Shaping a nanobody against a Thermus SWIM zinc finger family protein

The starting design is a nanobody that lies across the strands and adjoining loops of its target, a SWIM zinc finger family protein from Thermus. Every structure and every change in binding described here is computed, not measured.

The target, possibly one domain of the protein: MKTKTLPKRLEAVEAFLSRLEKAKALLREGRVEPLGGSLYLVQGSRPYLVDLEEASCTCPDWGRGHACKHLMAAYLHEKEKKPKEKRVEVRV

The starting binder: DVQLQESGGGLVQAGGSLRLSCAASGSSSRFNIDGWWRQAPGKEREFVARINRNHGTYLADSVKGRFTISIDSAENTLALQMNRLKPEDTAVYYCFAHDGYAYWGQGTQVTVSS

This is the structural model for those sequences.
Amino acid sequence: MKTKTLPKRLEAVEAFLSRLEKAKALLREGRVEPLGGSLYLVQGSRPYLVDLEEASCTCPDWGRGHACKHLMAAYLHEKEKKPKEKRVEVRV
Amino acid sequence: DVQLQESGGGLVQAGGSLRLSCAASGSSSRFNIDGWWRQAPGKEREFVARINRNHGTYLADSVKGRFTISIDSAENTLALQMNRLKPEDTAVYYCFAHDGYAYWGQGTQVTVSS
């Protein structure tokens, strides 16, 4: 029989897309504040601190083996920066 | 609640040095990240230096080799040693800390004359 492991690849895709949509919502709602130095404050229930140099976030979801929506939101914001600043290479 | 107080700003000639300090008061037990930002008139606030208590220090390219950031754990103060100062370093310097909430100091003026 199947448990929740089938179709597990599709469950992972749905989870990723859900986090991505939530990250985009954070951007649209103006909840992502760049601080400079690859740091961002991302307003969830608290002003979570995202560090793109370390690929880390202070939220409770960080460390669960995937990028949290706050990390994704900060990363997306960084990619939308004006071209004359050097871009951080990103492989998410 | 936490309050941050900067000190050590002032007027100095180009080539000189200043040491900024930031003291925290209140009930916070631990910061994740501490750092310094600055804002010159008519410009956006920009990153200067930060220390991640678990991983080390980061400095903006414009200050590498001239500025040093450190923590005096005995007094729980964040310091920024600024050497070989240039007129371009003129700005209000803000202390920043995060412990689950974000805190900014009131700022201290640094003016570097040529």

Numbering runs sequentially along each chain, not by an antibody scheme. The binder's framework sets Trp37 against target Leu35 and Leu39, and Phe47 against target Gly36 and Gly37. CDR2 faces an acidic patch, where binder Arg50 pairs with target Asp51, and binder Asn52 and Tyr58 hydrogen-bond to target Glu54. Ile33 of CDR1, with Phe96, His98 and Ala102 of CDR3, covers leucines on the target's strands. Each mutant is compared with the working design, the best so far, and only an improvement is carried forward.

Should we worry about lysine in place of binder Asn52? Yes, binding is predicted to worsen. Asparagine hydrogen-bonds to target Glu54, and a positive charge might seem a natural substitute. But the mutant cannot be placed reliably, perhaps because lysine is too long here.

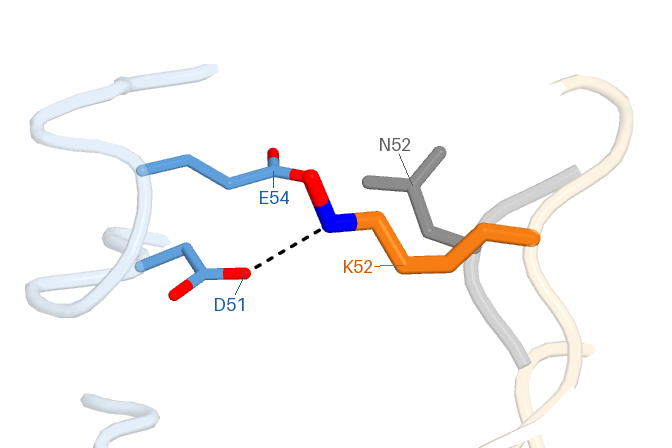
Lysine in place of Asn52 near target Asp51 and Glu54, with the old side chain gray, the new orange and target residues blue. Here and below, any dashes link polar atoms that lie close in one sampled model; some don't hold up in repeat predictions, and the text doesn't count them.

How does binding change with aspartate in place of binder Ile33, lysine in place of Tyr58, threonine in place of His98 and phenylalanine in place of Tyr101? Predicted binding erodes, and no dependable pose emerges. Binder Ile33 and His98 ordinarily cover target Leu49, so losing that cover may hurt, though no edit is isolated.

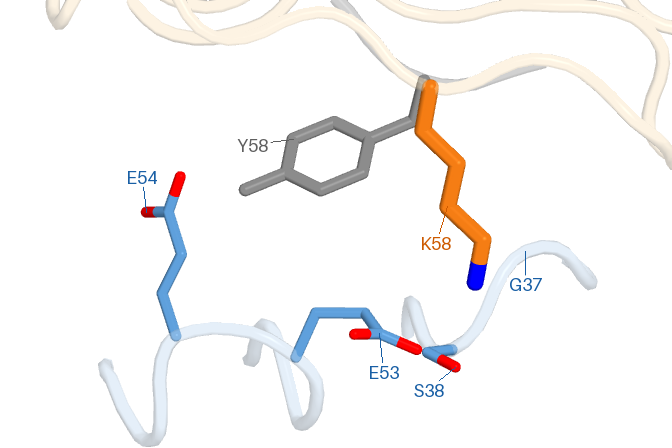
Lysine in place of Tyr58, overlaid on the earlier pose, with target Gly37, Ser38, Glu53 and Glu54.

Does it cost anything to put leucine in place of binder Ile33, arginine in place of Tyr58, phenylalanine in place of His98 and methionine in place of Gly100? No, modelled binding holds about level. Leucine still meets target Leu49, and methionine only grazes the surface. Arginine trades a hydrogen bond to target Glu54 for salt bridges to Asp51 and Glu53, while phenylalanine trades a backbone hydrogen bond for broader contact with the strands. Gains and losses may cancel.

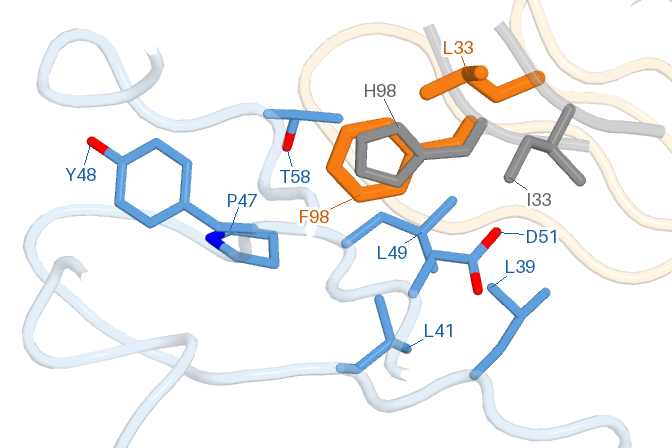
Phenylalanine in place of His98 and leucine in place of Ile33, with target residues including Leu41 and Leu49.

Is the binder worse with aspartate in place of Phe96? Yes, it is predicted to be far worse, with no trustworthy pose. The original ring rests against target Leu35, and a charge is probably costly to bury on that greasy surface.

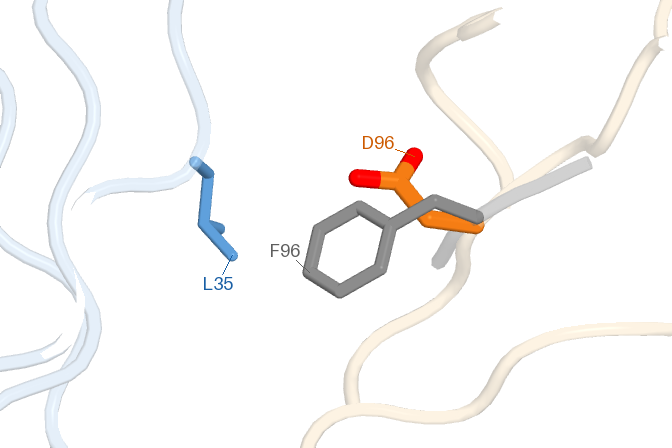
Aspartate in place of Phe96, overlaid on the earlier pose beside target Leu35.

Imagine arginine in place of binder Gly56: how would affinity compare? Computed affinity is higher. Glycine makes no lasting contact, whereas arginine forms a salt bridge with target Glu54. That apparently outweighs the loss of binder Asn52's hydrogen bond to the same glutamate. Arg56 joins the working design.

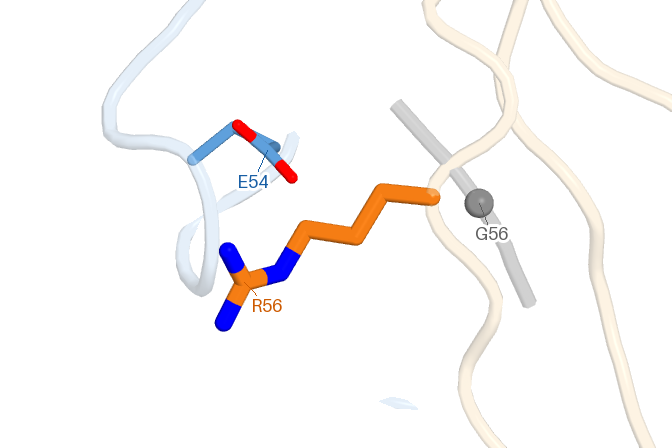
Arginine in place of Gly56, with target Glu54.

Is binding impaired by proline in place of binder Ala102? Not at all; the prediction improves. Alanine touches target Leu41, and proline's nonpolar ring reaches Pro47 too, perhaps also steadying CDR3. Binder Asn52 regains its hydrogen bond to target Glu54, while binder Tyr58 loses some contact there. Pro102 is kept.

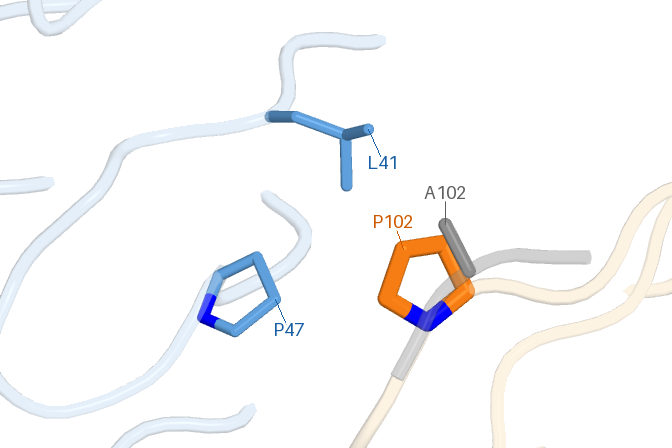
Proline in place of Ala102, with target Leu41 and Pro47.

Is aspartate in place of binder Asn32 cause for concern? No, it seems to leave predicted binding alone. Aspartate touches target Thr58 where asparagine has no regular partner, but this appears to add little, and the edit is set aside.

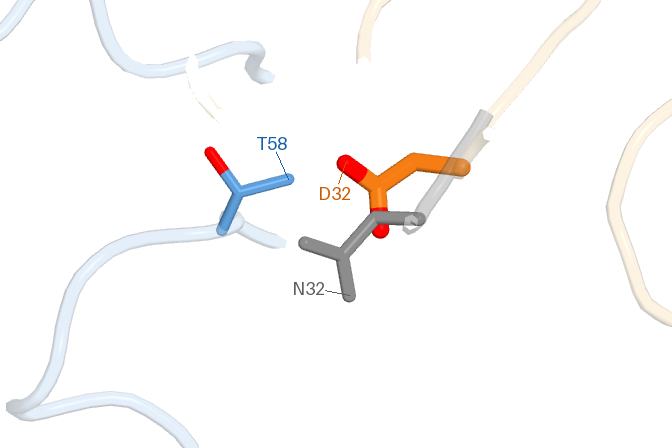
Aspartate in place of Asn32, with target Thr58.

What does arginine in place of binder Tyr58 do alone? It sharply erodes modelled binding. Arginine gains salt bridges to target Asp51 and Glu53 and a hydrogen bond to Gly37's backbone, but gives up tyrosine's bond to Glu54. Meanwhile, binder His98 loses its hold on target Pro47 and Thr58. Attractive new charge pairs seem to come at the expense of fit elsewhere.

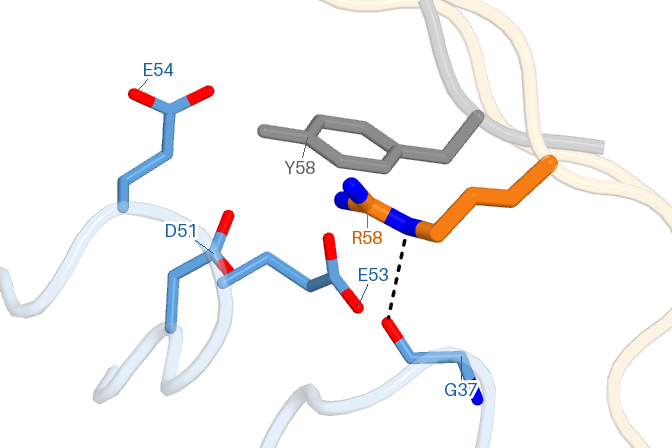
Arginine in place of Tyr58, with target Gly37, Asp51, Glu53 and Glu54.

Do we pay for aspartate in place of binder Asn32, valine in place of Ile33, arginine in place of Tyr58 and methionine in place of Phe96? Yes, the predicted loss is large. Arginine again pairs with target Asp51 and Glu53, but methionine merely brushes Leu39, where phenylalanine covers Leu35 and Leu49. The binder shifts, and its His98 and Pro102 lose contacts with target Pro47.

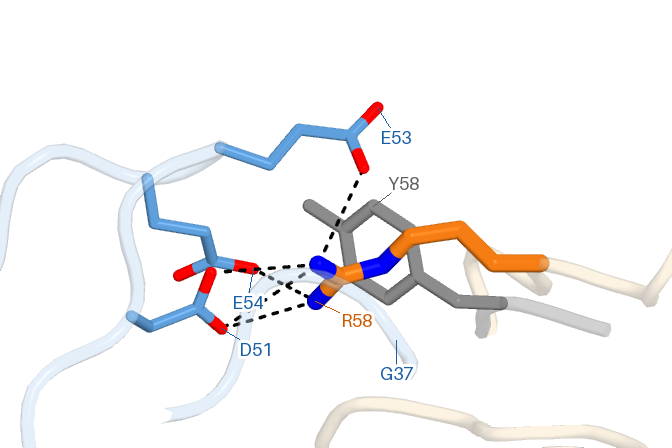
This mutant's arginine in place of Tyr58, with target Gly37, Asp51, Glu53 and Glu54.

Is a mutant worse with valine in place of binder Ile33, threonine in place of Arg50, tyrosine in place of Phe96 and tyrosine in place of Gly100? Yes, far worse by computation, and its position is uncertain. Threonine cannot reproduce arginine's salt bridge to target Asp51, which is one plausible cause among several.

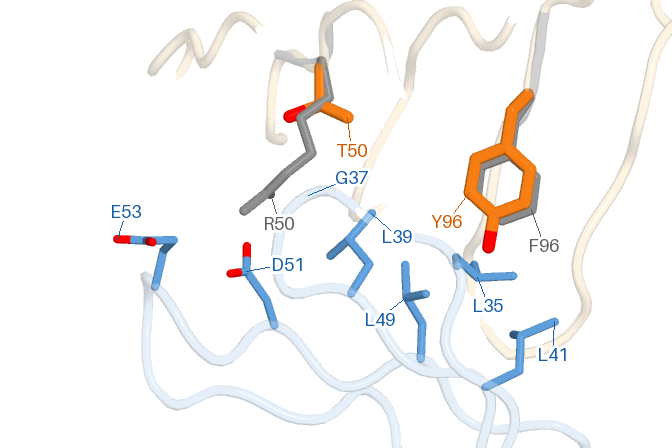
Threonine in place of Arg50 and tyrosine in place of Phe96, overlaid on the earlier pose, with target residues including Leu35 and Asp51.

Suppose the only edit is leucine in place of binder Ile33: where does affinity go? It is predicted to fall a long way. In this background neither side chain holds the target steadily, so direct contacts do not explain it. The pose moves, however, and binder His98 and Pro102 lose contacts with target Pro47, suggesting that isoleucine helps position CDR3.

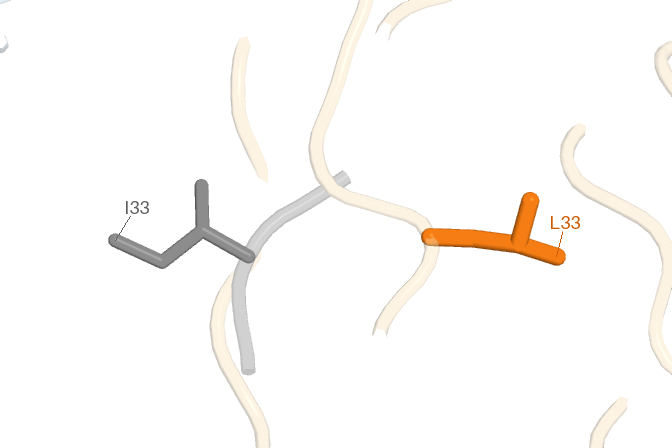
Leucine in place of Ile33, with the old binder overlaid on the new pose.

Is binding impaired by valine in place of binder Phe96, tyrosine in place of His98, methionine in place of Tyr101 and tyrosine in place of Pro102? Yes, severely in the prediction, which finds no convincing pose. The original residues cover target Leu35, Leu41, Pro47 and Leu49, and reshaping them together probably spoils that fit.

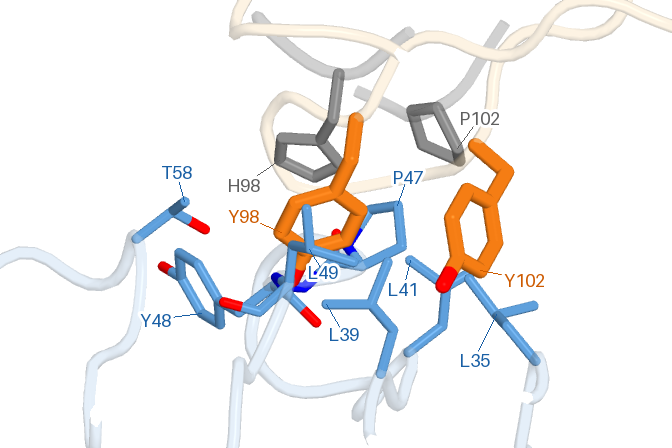
Tyrosines in place of His98 and Pro102, overlaid on the earlier pose, with target residues including Leu41 and Pro47.

Need we worry about tyrosine in place of binder Arg50? Yes, binding is expected to weaken. Tyrosine still lies against target Leu39 and hydrogen-bonds to Asp51, but the salt bridge and the bond to Gly37's backbone disappear. Arginine's charge and reach both seem useful.

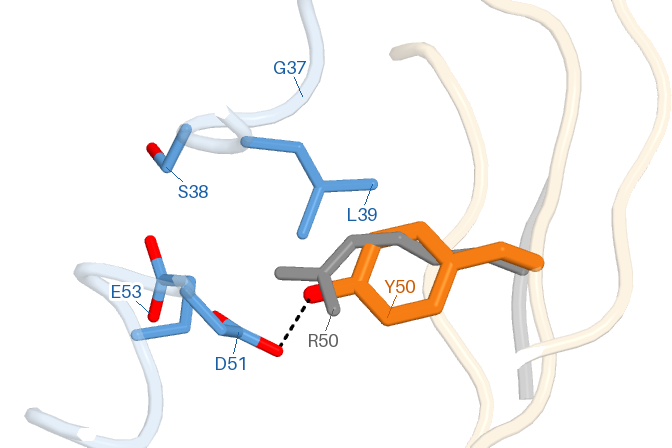
Tyrosine in place of Arg50, with target residues including Gly37, Leu39 and Asp51.

What follows from histidine in place of binder Asn32, glutamine in place of Asn52, tryptophan in place of Phe96 and tyrosine in place of His98? Computed binding drops steeply. Binder Asn52 normally bonds to target Asp51 and Glu54, and the original rings cover Leu49. Every replacement is larger, so crowding is possible, but there is no reliable pose to confirm it.

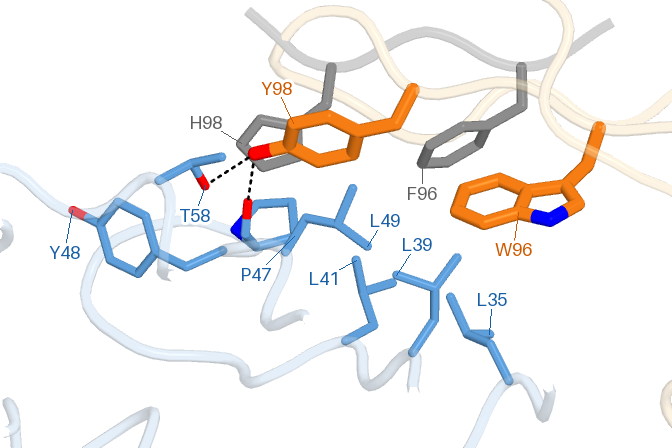
Tyrosine in place of His98 and tryptophan in place of Phe96, with target residues including Leu35 and Leu49.

Is there a price for isoleucine in place of binder Phe31, aspartate in place of Asn32, arginine in place of Asn54 and phenylalanine in place of His98? No, predicted binding gains. Arginine turns a glancing contact with target Glu54 into a salt bridge. Phenylalanine gives up histidine's hydrogen bond but spreads over target Leu41, Pro47, Tyr48, Leu49 and Thr58. Binder positions 31 and 32 make no lasting contact before or after. The credit cannot be divided, and all four edits enter the working design.

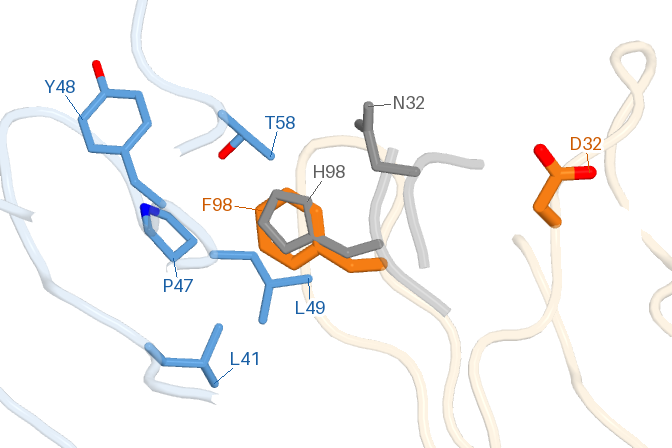
Phenylalanine in place of His98 and aspartate in place of Asn32, with target Leu41, Pro47, Tyr48, Leu49 and Thr58.

Is the binder worse with glycine in place of His55? No, it is modelled as roughly equivalent. Histidine touches target Glu54 in the starting design, but neither residue engages the target consistently now. His55 stays.

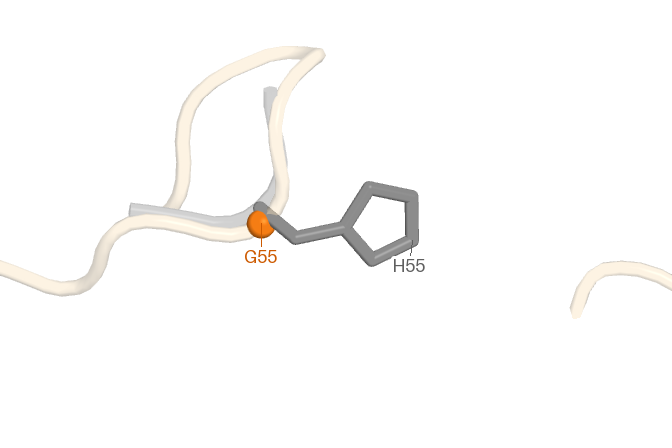
Glycine in place of binder His55.

Picture phenylalanine in place of binder Arg50, methionine in place of Arg54, leucine in place of Tyr58 and tyrosine in place of Phe98: how does affinity compare? Predicted affinity is much lower. The salt bridges from the replaced arginines to target Asp51 and Glu54 vanish, leucine scarcely reaches the target, and binder Phe96 leaves target Leu35. The new tyrosine hydrogen-bonds to target Pro47 and Thr58, apparently too little compensation.

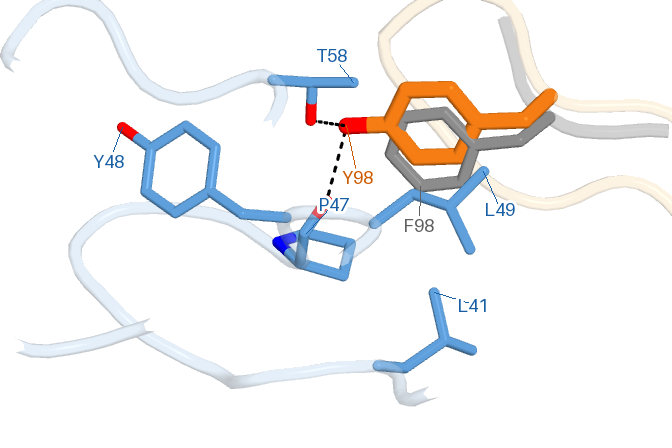
Tyrosine in place of Phe98, with target Leu41, Pro47, Tyr48, Leu49 and Thr58.

Does asparagine in place of binder Arg53 impair binding? No, computed binding is preserved. Neither residue has a steady partner on the target, which suggests that positive charge alone does little. The edit is not adopted.

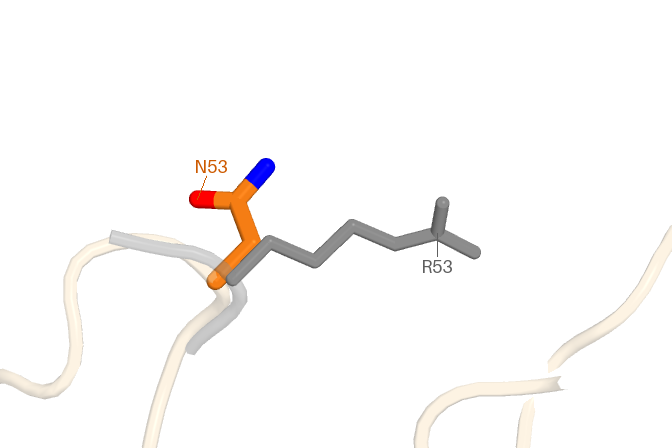
Asparagine in place of binder Arg53.

The best design overall carries Ile31, Asp32, Arg54, Arg56, Phe98 and Pro102. It is predicted to bind far better than the start, with moderate confidence in its modelled interface.

Its sequence: DVQLQESGGGLVQAGGSLRLSCAASGSSSRIDIDGWWRQAPGKEREFVARINRRHRTYLADSVKGRFTISIDSAENTLALQMNRLKPEDTAVYYCFAFDGYPYWGQGTQVTVSS

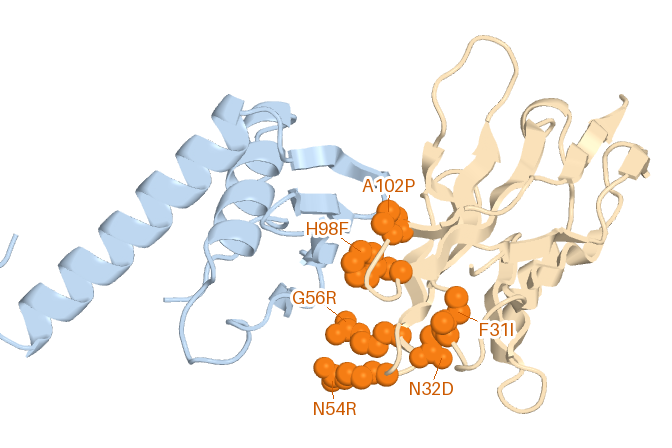
The final complex, with the target pale blue, the binder pale orange and side chains changed from the start as orange spheres.

So what does this target want? At its acidic patch, the predictions favor well-placed charges and hydrogen bonds: binder Arg50 facing target Asp51, and binder Arg54 and Arg56, alongside neutral Asn52 and Tyr58, facing target Glu54. Over the leucine-rich strands and the glycine loop, they favor rings: binder Trp37, Phe47, Phe96, Phe98, Tyr101 and the compact Pro102. The case for binder Arg54 and Phe98 rests on combined edits, and that for Trp37 and Phe47 on contacts alone.

The predictions argue against an acid at binder position 96, lysine at 52, removing the charge at 50 or rebuilding CDR3 wholesale. Arginine at 58 and leucine at 33 are each costly alongside binder His98, although tolerated together in a mutant carrying Phe98. The favored designs add contacts while keeping both the acidic patch and the nonpolar strands engaged.